Reading a nanobody interface, swap by swap

The target is a nuclear transport factor 2 family protein from Burkholderia cenocepacia: MDVGVMDKIEIHELCARSYLSVDHGDAWGFARKFTEDGVFIFQQKEYAGPEEICKFLEKYVVYERGYDDRHLITNHIVEPHLVGARSRFHVAKVNSSGDYTNIMVASAECLIRKNHDGWYFVRFKLI

The starting nanobody, numbered sequentially rather than by an antibody scheme: EVQLVESGGGLVQAGGSLRLSCAASGSRSLFYYMRWYRQAPGKQRELVASILGDSFTVYVDSVKGRFTISRDNAENTLYLQMNSLKPEDTAVYYCWDRRGRDSPYPYWGQGTQVTVSS

In silico complex, binder last:
């Protein structure tokens, strides 16, 4: 399956909007972008489907997320894959109130499928 | 157009209880993912509690054990039971609904005042 320039732009937007939702405390804004059989993988744990992903992210946004934290996507590469596309990027979590000594970086690998109304995560792995 | 309507606020003495309600006007059913927020004078609006589905709940530490969020699907109503109220709970309380499964934006109610006197 080919991945054109507009597809890459849409996928970059998908990932950015997903993390902006988490930064604003909206767990569903991220979770709703998974297919019904999509999985989110973090620390060797799998969360299957938008509802379970949302429950995990709700706990994250309430208990673990610093109110001033922001997620920045960098080094984002999009390439063709059998399911549609594969995204790889670094995500940095930084404190927006100016504490720059506590920057945390993770790597993301996503498999993304195009439906009639846009691109959706089939697999989202954070390492 | 759907509106969320909060009720049940009022004046209560410290240690007392109130039960807030939130209903959707018109024919709209309440959605799966809802929250209560509050805003004290001069402060930013803050999360109080969340409910996802019928039974998955999350509370901020300052209300844990005192407040209970719940929903009644038959009555199409979200509730917040507030016990052991403190003066620092004084705020306008807002219902929040994550507007349908596919909507990108939430709905807000207009708020109900809760005043806790010492």
């Amino acid at each position: 399956m080919d991945v054109g320039v507009m597809d890459k732009i849409e996928i970059h937007e998908l990932c950015a909007r997903s993390y902006l939702s988490v930064d604003h405390g909206d767990a569903w804004g991220f979770a709703r972008k998974f297919t019904e059989d999509g999985v989110f993988i973090f620390q060797q744990k799998e969360y299957a489907g938008p509802e379970e992903i949302c429950k995990f992210l709700e706990k994250y946004v309430v208990y673990e997320r610093g109110y001033d934290d922001r997620h920045l996507i960098t080094n984002h590469i999009v390439e063709p894959h059998l399911v549609g596309a594969r995204s790889r990027f670094h995500v940095a979590k930084v404190n927006s109130s100016g504490d720059y000594t506590n920057i945390m970086v993770a790597s993301a690998e996503c498999l993304i499928r195009k439906n009639h109304d846009g691109w959706y995560f089939v697999r989202f792995k954070l390492i | 157009e759907v509106q969320l309507v909060e009720s049940g606020g009022g004046l209560v003495q410290a240690g007392g209880s109130l039960r807030l309600s939130c209903a959707a006007s018109g024919s709209r059913s309440l959605f799966y993912y809802m929250r209560w927020y509050r805003q004290a004078p001069g402060k930013q609006r803050e999360l109080v509690a969340s409910i996802l589905g019928d039974s998955f709940t999350v509370y901020v530490d300052s209300v844990k054990g005192r407040f209970t969020i719940s929903r009644d699907n038959a009555e199409n109503t979200l509730y917040l039971q507030m016990n052991s109220l403190k003066p620092e709970d004084t705020a306008v309380y807002y219902c929040w609904d994550r507007r349908g499964r596919d909507s990108p934006y939430p709905y807000w109610g207009q708020g109900t005042q809760v005043t806790v006197s010492s």

Every structure and outcome here is a computed prediction, and none is a measurement of binding.

What does Y33F+R98Y do to the starting design? Result: The modelled interaction gets much weaker, and no reliable pose emerges. Binder Tyr33, in CDR1, lies against target Trp28, Cys54 and Glu58 and hydrogen-bonds to Glu58, which phenylalanine cannot do. Binder Arg98, in CDR3, forms a salt bridge with target Asp26 that tyrosine cannot keep. Either loss could matter.

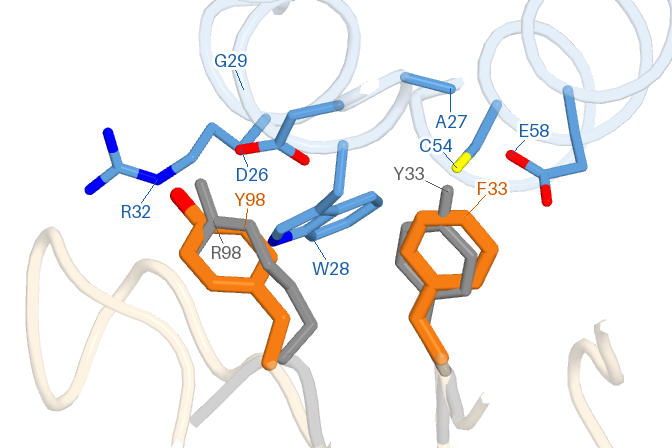
Y33F+R98Y overlaid on the earlier pose near target Asp26, Trp28 and Glu58, with old side chains gray, new ones orange and target residues blue. In every panel, a dashed line is a polar contact in that particular model; the description keeps to bonds found in a majority of the models.

How does L52D+S103R fare? Result: The modelled interaction is far weaker, with no dependable pose. Binder Leu52, in CDR2, rests on target Cys54, Lys55 and Glu58, whereas binder Ser103 only grazes target Arg32. Each swap could bring like charges together: aspartate near Glu58, and arginine near Arg32.

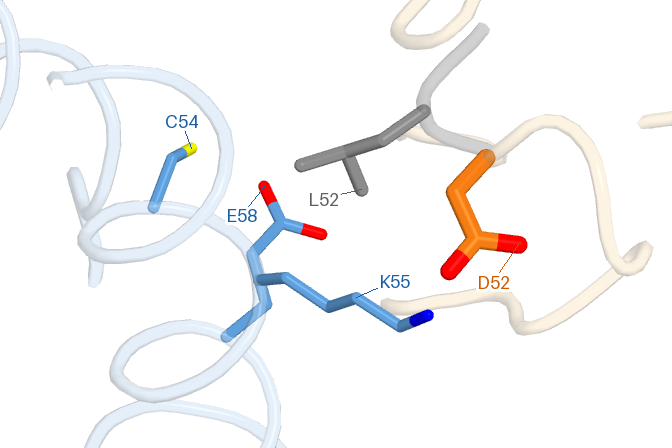
L52D beside target Cys54, Lys55 and Glu58.

What about Y59W+R98Y? Result: Again the modelled interaction weakens greatly, and the binder cannot be placed with confidence. Binder Tyr59, in CDR2, bonds to target Tyr63 through its backbone, which tryptophan could in principle also do. The salt bridge to target Asp26 is given up again, but neither swap is tested alone.

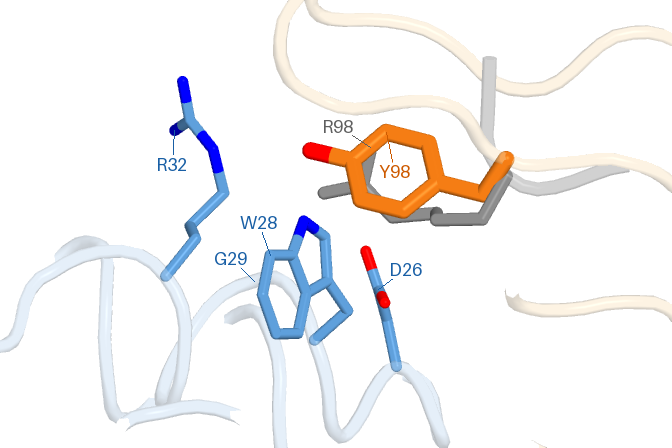
R98Y overlaid on the earlier pose near target Asp26, Trp28 and Arg32.

How does R35K+R101N compare with the start? Result: The modelled interaction gets weaker. In CDR1, binder Lys35 keeps arginine's hydrogen bond to the target Gly25 backbone and its salt bridge with Glu58. In CDR3, binder Asn101 trades packing on target Trp28 for a backbone hydrogen bond to Arg32. The pose also shifts, making and breaking contacts elsewhere, so the cause is hard to locate.

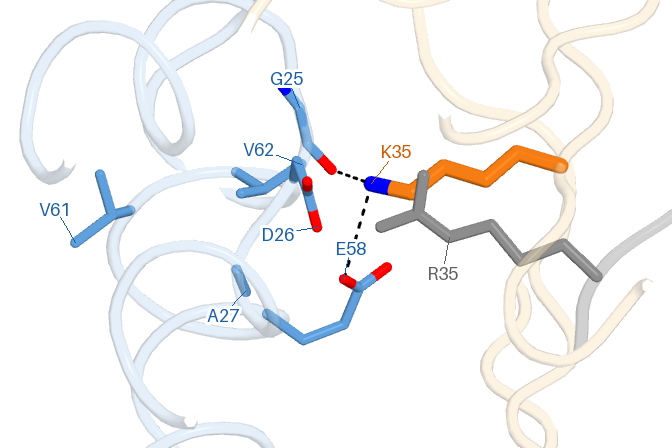
R35K beside target Gly25 and Glu58.

What follows from Y33N+R101Y? Result: A much weaker modelled interaction, without a trustworthy pose. Asparagine is probably too short to cover target Trp28, Cys54 and Glu58 as binder Tyr33 does. Meanwhile, a rigid ring replaces the flexible binder Arg101 against target Trp28 and may fit poorly.

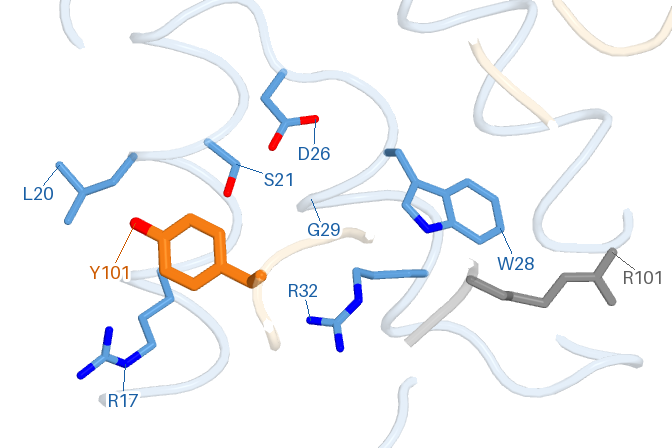
R101Y overlaid on the earlier pose near target Asp26, Trp28 and Arg32.

What happens with Y32W+L52I? Result: The modelled interaction gets stronger, making this the best design so far. In CDR1, binder Tyr32 touched only target Glu51, while tryptophan also reaches Trp28 and Cys54. Binder Ile52 keeps leucine's contacts with target Cys54, Lys55 and Glu58. The broader ring is a plausible source of the gain, though isoleucine's shape may contribute.

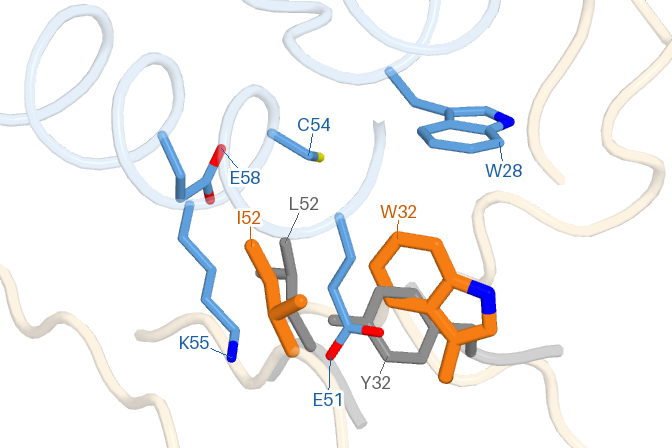
Y32W+L52I beside target Trp28, Glu51, Cys54, Lys55 and Glu58.

What does adding D54K+V58L do, both in CDR2? Result: The modelled interaction strengthens, and both swaps carry forward. Binder position 54 has no lasting target contact with either side chain. Binder Leu58 keeps valine's packing on target Glu58 and Tyr63, exchanges Val62 for Lys59, and adds a backbone hydrogen bond to Tyr63. Binder Ser50 and Leu47 also gain contacts with that tyrosine. Some contacts disappear elsewhere, but a closer fit around target Tyr63 may outweigh them.

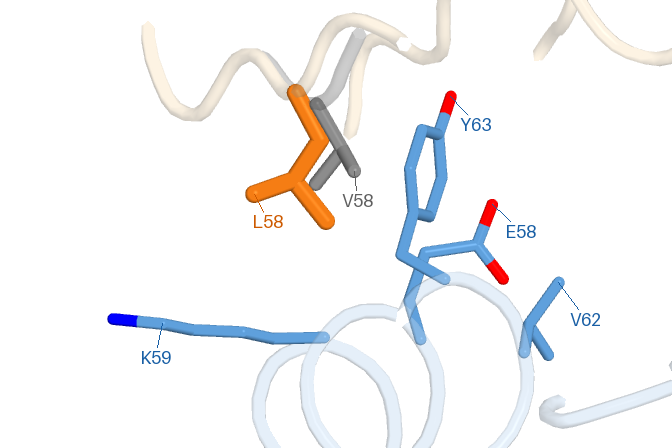
V58L among target Glu58, Lys59, Val62 and Tyr63.

How does R98Y+R99G fare on this background? Result: The modelled interaction gets stronger, and the variant becomes the best design so far. Binder Tyr98 still packs on target Asp26 and Trp28, but replaces the salt bridge with hydrogen bonds to Asp26 and the Gly29 backbone. It also removes a positive charge near target Arg32, which now pairs with binder Asp102. Binder Arg99 only brushed target Trp28, and glycine there may let CDR3 settle differently. Since R98Y appeared in two much weaker variants, its value probably depends on the accompanying swaps.

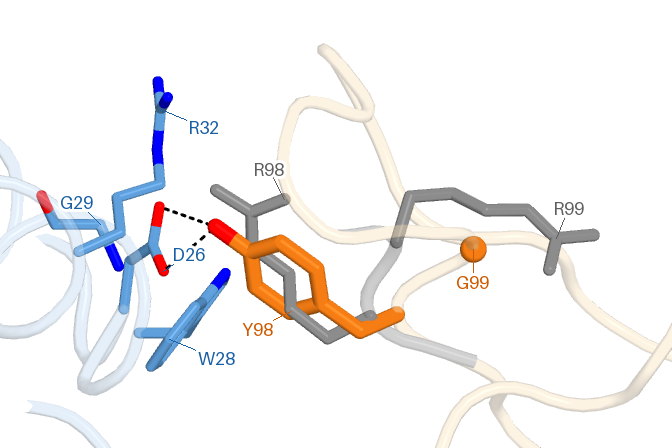
R98Y+R99G near target Asp26, Trp28, Gly29 and Arg32.

What comes of R35H+L58Y? Result: The modelled interaction becomes far weaker, leaving no credible pose. Histidine is shorter than binder Arg35 and mostly uncharged, so it is unlikely to keep the salt bridge with target Glu58. Tyrosine may also crowd the space that binder Leu58 fills beside target Lys59 and Tyr63.

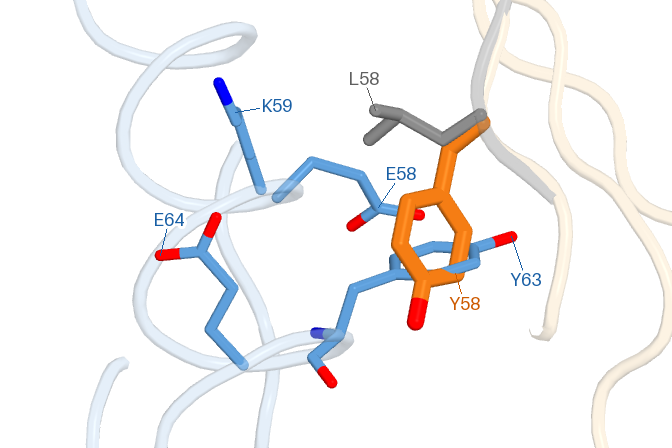
L58Y overlaid on the earlier pose near target Glu58, Lys59 and Tyr63.

And F31D+R101K? Result: The modelled interaction is weaker than in the best design so far. Binder Phe31, in CDR1, and Arg101 both lie against target Trp28, and neither replacement does. The backbone hydrogen bond from binder position 101 moves from target Trp28 to Arg32, and binder Asp102 loses its salt bridge. Flat groups such as phenyl and guanidinium may suit the tryptophan ring better.

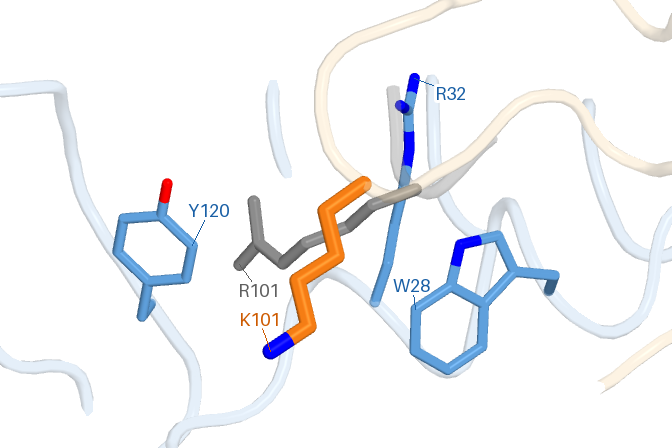
R101K near target Trp28, Arg32 and Tyr120.

What does R35H+Y98K bring? Result: A much weaker modelled interaction, with no reliable placement. Histidine again endangers the salt bridge to target Glu58. Lysine at binder position 98 removes the ring against target Trp28 and may return a positive charge to the vicinity of Arg32.

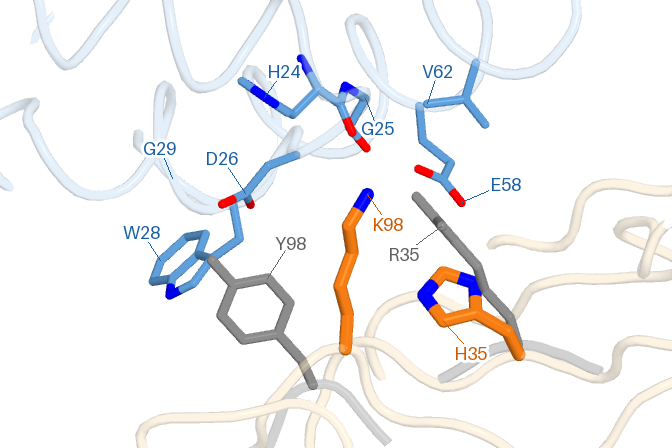
R35H+Y98K overlaid on the earlier pose near target Gly25, Asp26, Trp28 and Glu58.

How does I52Q+D102Y compare? Result: The modelled interaction weakens greatly. The pose shifts, and binder Gln52 touches only target Cys54, losing Lys55 and Glu58. Binder Tyr102 finds no steady partner, whereas aspartate paired with target Arg32. Poorer hydrophobic packing and the missing charge pair could both contribute.

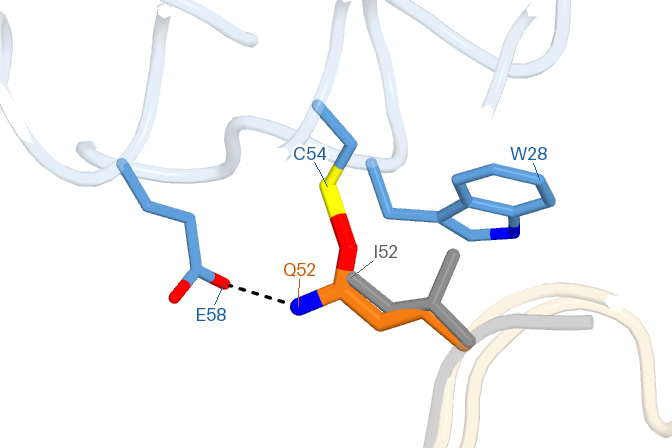
I52Q near target Trp28, Cys54 and Glu58, with the old binder overlaid on the new pose.

What is the effect of F56I+Y98F? Result: The modelled interaction gets much weaker. In CDR2, binder Ile56 touches target Lys55 as phenylalanine did. Binder Phe98 stays on target Trp28 but loses Asp26 and Gly29, while the Arg101 backbone bond and Asp102 salt bridge also vanish from the binder's CDR3. This suggests that the tyrosine hydroxyl anchors the loop, although F56I may share the cost.

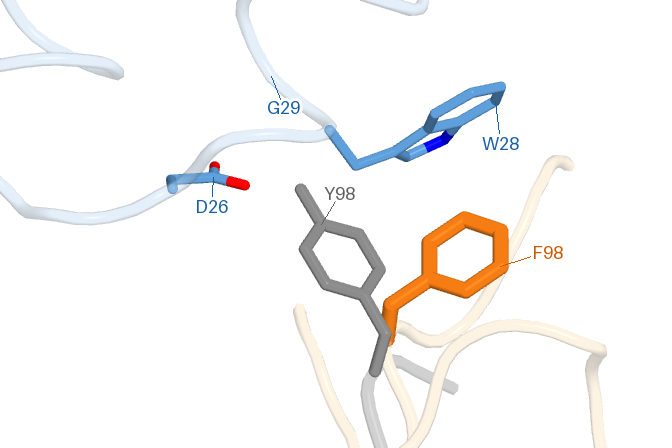
Y98F beside target Asp26, Trp28 and Gly29.

Where does L58W+Y98R lead? Result: To a far weaker modelled interaction. Binder Trp58 touches only target Val62, and binder Leu47 and Ser50 lose contacts with target Tyr63, as though the ring were too bulky. Binder Arg98 regains its salt bridge with target Asp26, but loses the bond to Gly29 and again sits near the like-charged Arg32.

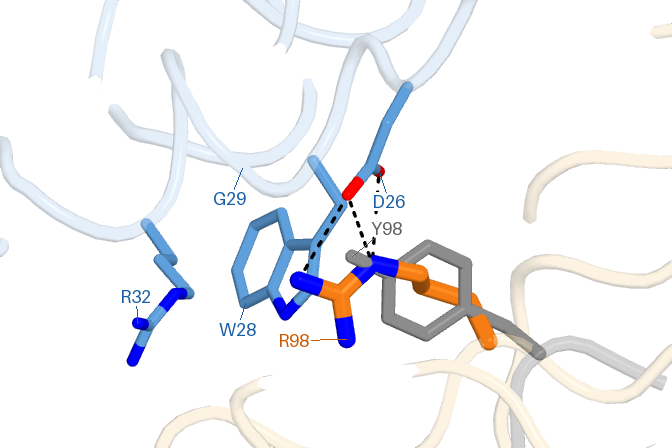
Y98R beside target Asp26, Trp28, Gly29 and Arg32.

What happens with S50D+G100P? Result: The modelled interaction is much weaker, and no convincing pose remains. Binder Ser50, in CDR2, hydrogen-bonds to target Glu58 and Tyr63, and an aspartate there would probably repel the glutamate. Binder Gly100 hardly meets target Trp28, but proline could restrict the shape of CDR3.

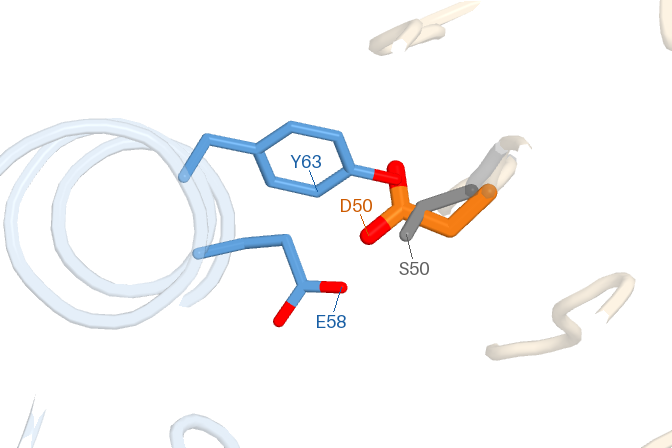
S50D overlaid on the earlier pose near target Glu58 and Tyr63.

How does R35S+G100M fare? Result: The modelled interaction gets far weaker, with no dependable pose. Serine has neither the reach nor the charge with which binder Arg35 links target Gly25 and Glu58. Methionine at binder position 100 also adds bulk where glycine may allow a tight turn.

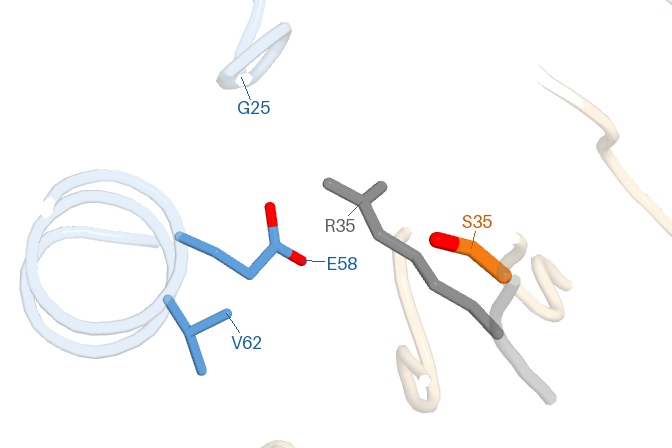
R35S near target Gly25, Glu58 and Val62.

What about S50Y+I52E? Result: Here too the modelled interaction weakens sharply, and the pose is uncertain. Tyrosine may not fit where the small binder Ser50 meets target Glu58 and Tyr63. Glutamate at binder position 52 would put a negative charge on a packing site beside target Glu58.

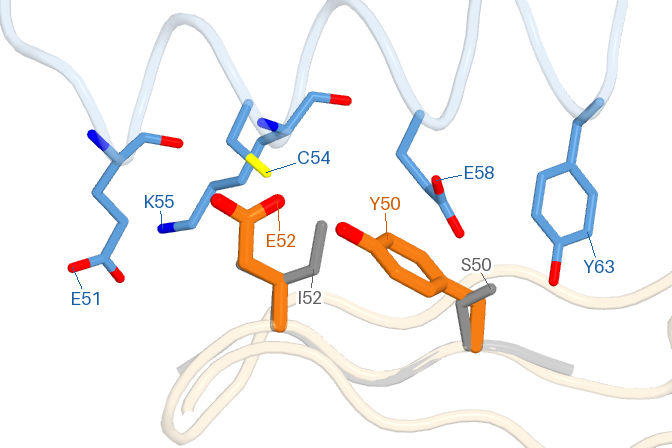
S50Y+I52E overlaid on the earlier pose near target Cys54, Lys55, Glu58 and Tyr63.

What does F31Y+Y33F do? Result: The modelled interaction gets weaker. Binder Tyr31 only skims target Trp28, where phenylalanine packed. Binder Phe33 keeps tyrosine's packing but loses the hydrogen bond to target Glu58, and binder Asp102 loses its salt bridge. Both rings remain, so the placement of a hydroxyl appears to matter.

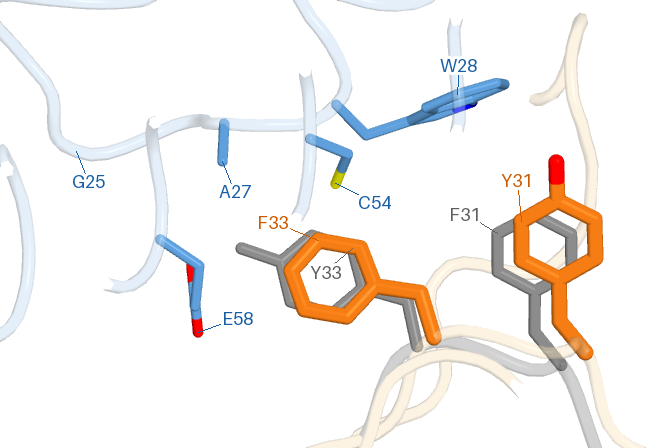
F31Y+Y33F near target Trp28, Cys54 and Glu58.

The best design overall carries Y32W+L52I+D54K+V58L+R98Y+R99G. Its modelled interaction is much stronger than that of the start, and its interface is predicted with confidence.

Its sequence is: EVQLVESGGGLVQAGGSLRLSCAASGSRSLFWYMRWYRQAPGKQRELVASIIGKSFTLYVDSVKGRFTISRDNAENTLYLQMNSLKPEDTAVYYCWDYGGRDSPYPYWGQGTQVTVSS

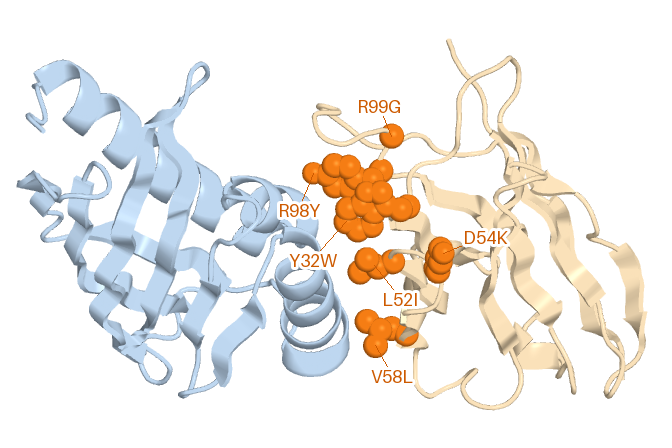
The final complex, with the target pale blue, the binder pale orange and side chains that differ from the start as orange spheres.

What does this target want from a binder? Because swaps came in pairs, preferences at single positions are inferences. Around target Trp28, the predictions favor broad, flat side chains: binder Phe31, Trp32, Tyr33, Tyr98 and Arg101. Around target Glu58, they favor hydrogen-bond donors, namely the hydroxyls of binder Tyr33 and the small Ser50, along with the long, positive Arg35. Along the target helix from Cys54 to Tyr63, they favor medium-sized hydrophobic side chains, binder Ile52 and Leu58. In CDR3, they favor the Tyr98 hydroxyl facing target Asp26 and Gly29, with glycines at binder positions 99 and 100 and Asp102 opposite target Arg32.

The predictions argue against acidic residues at binder positions 50 and 52, polar replacements for Ile52, large rings at 50 and 58, and shorter side chains at 35. They also disfavor removing the hydroxyl at 33 or 98, or returning a positive charge to 98 in this design.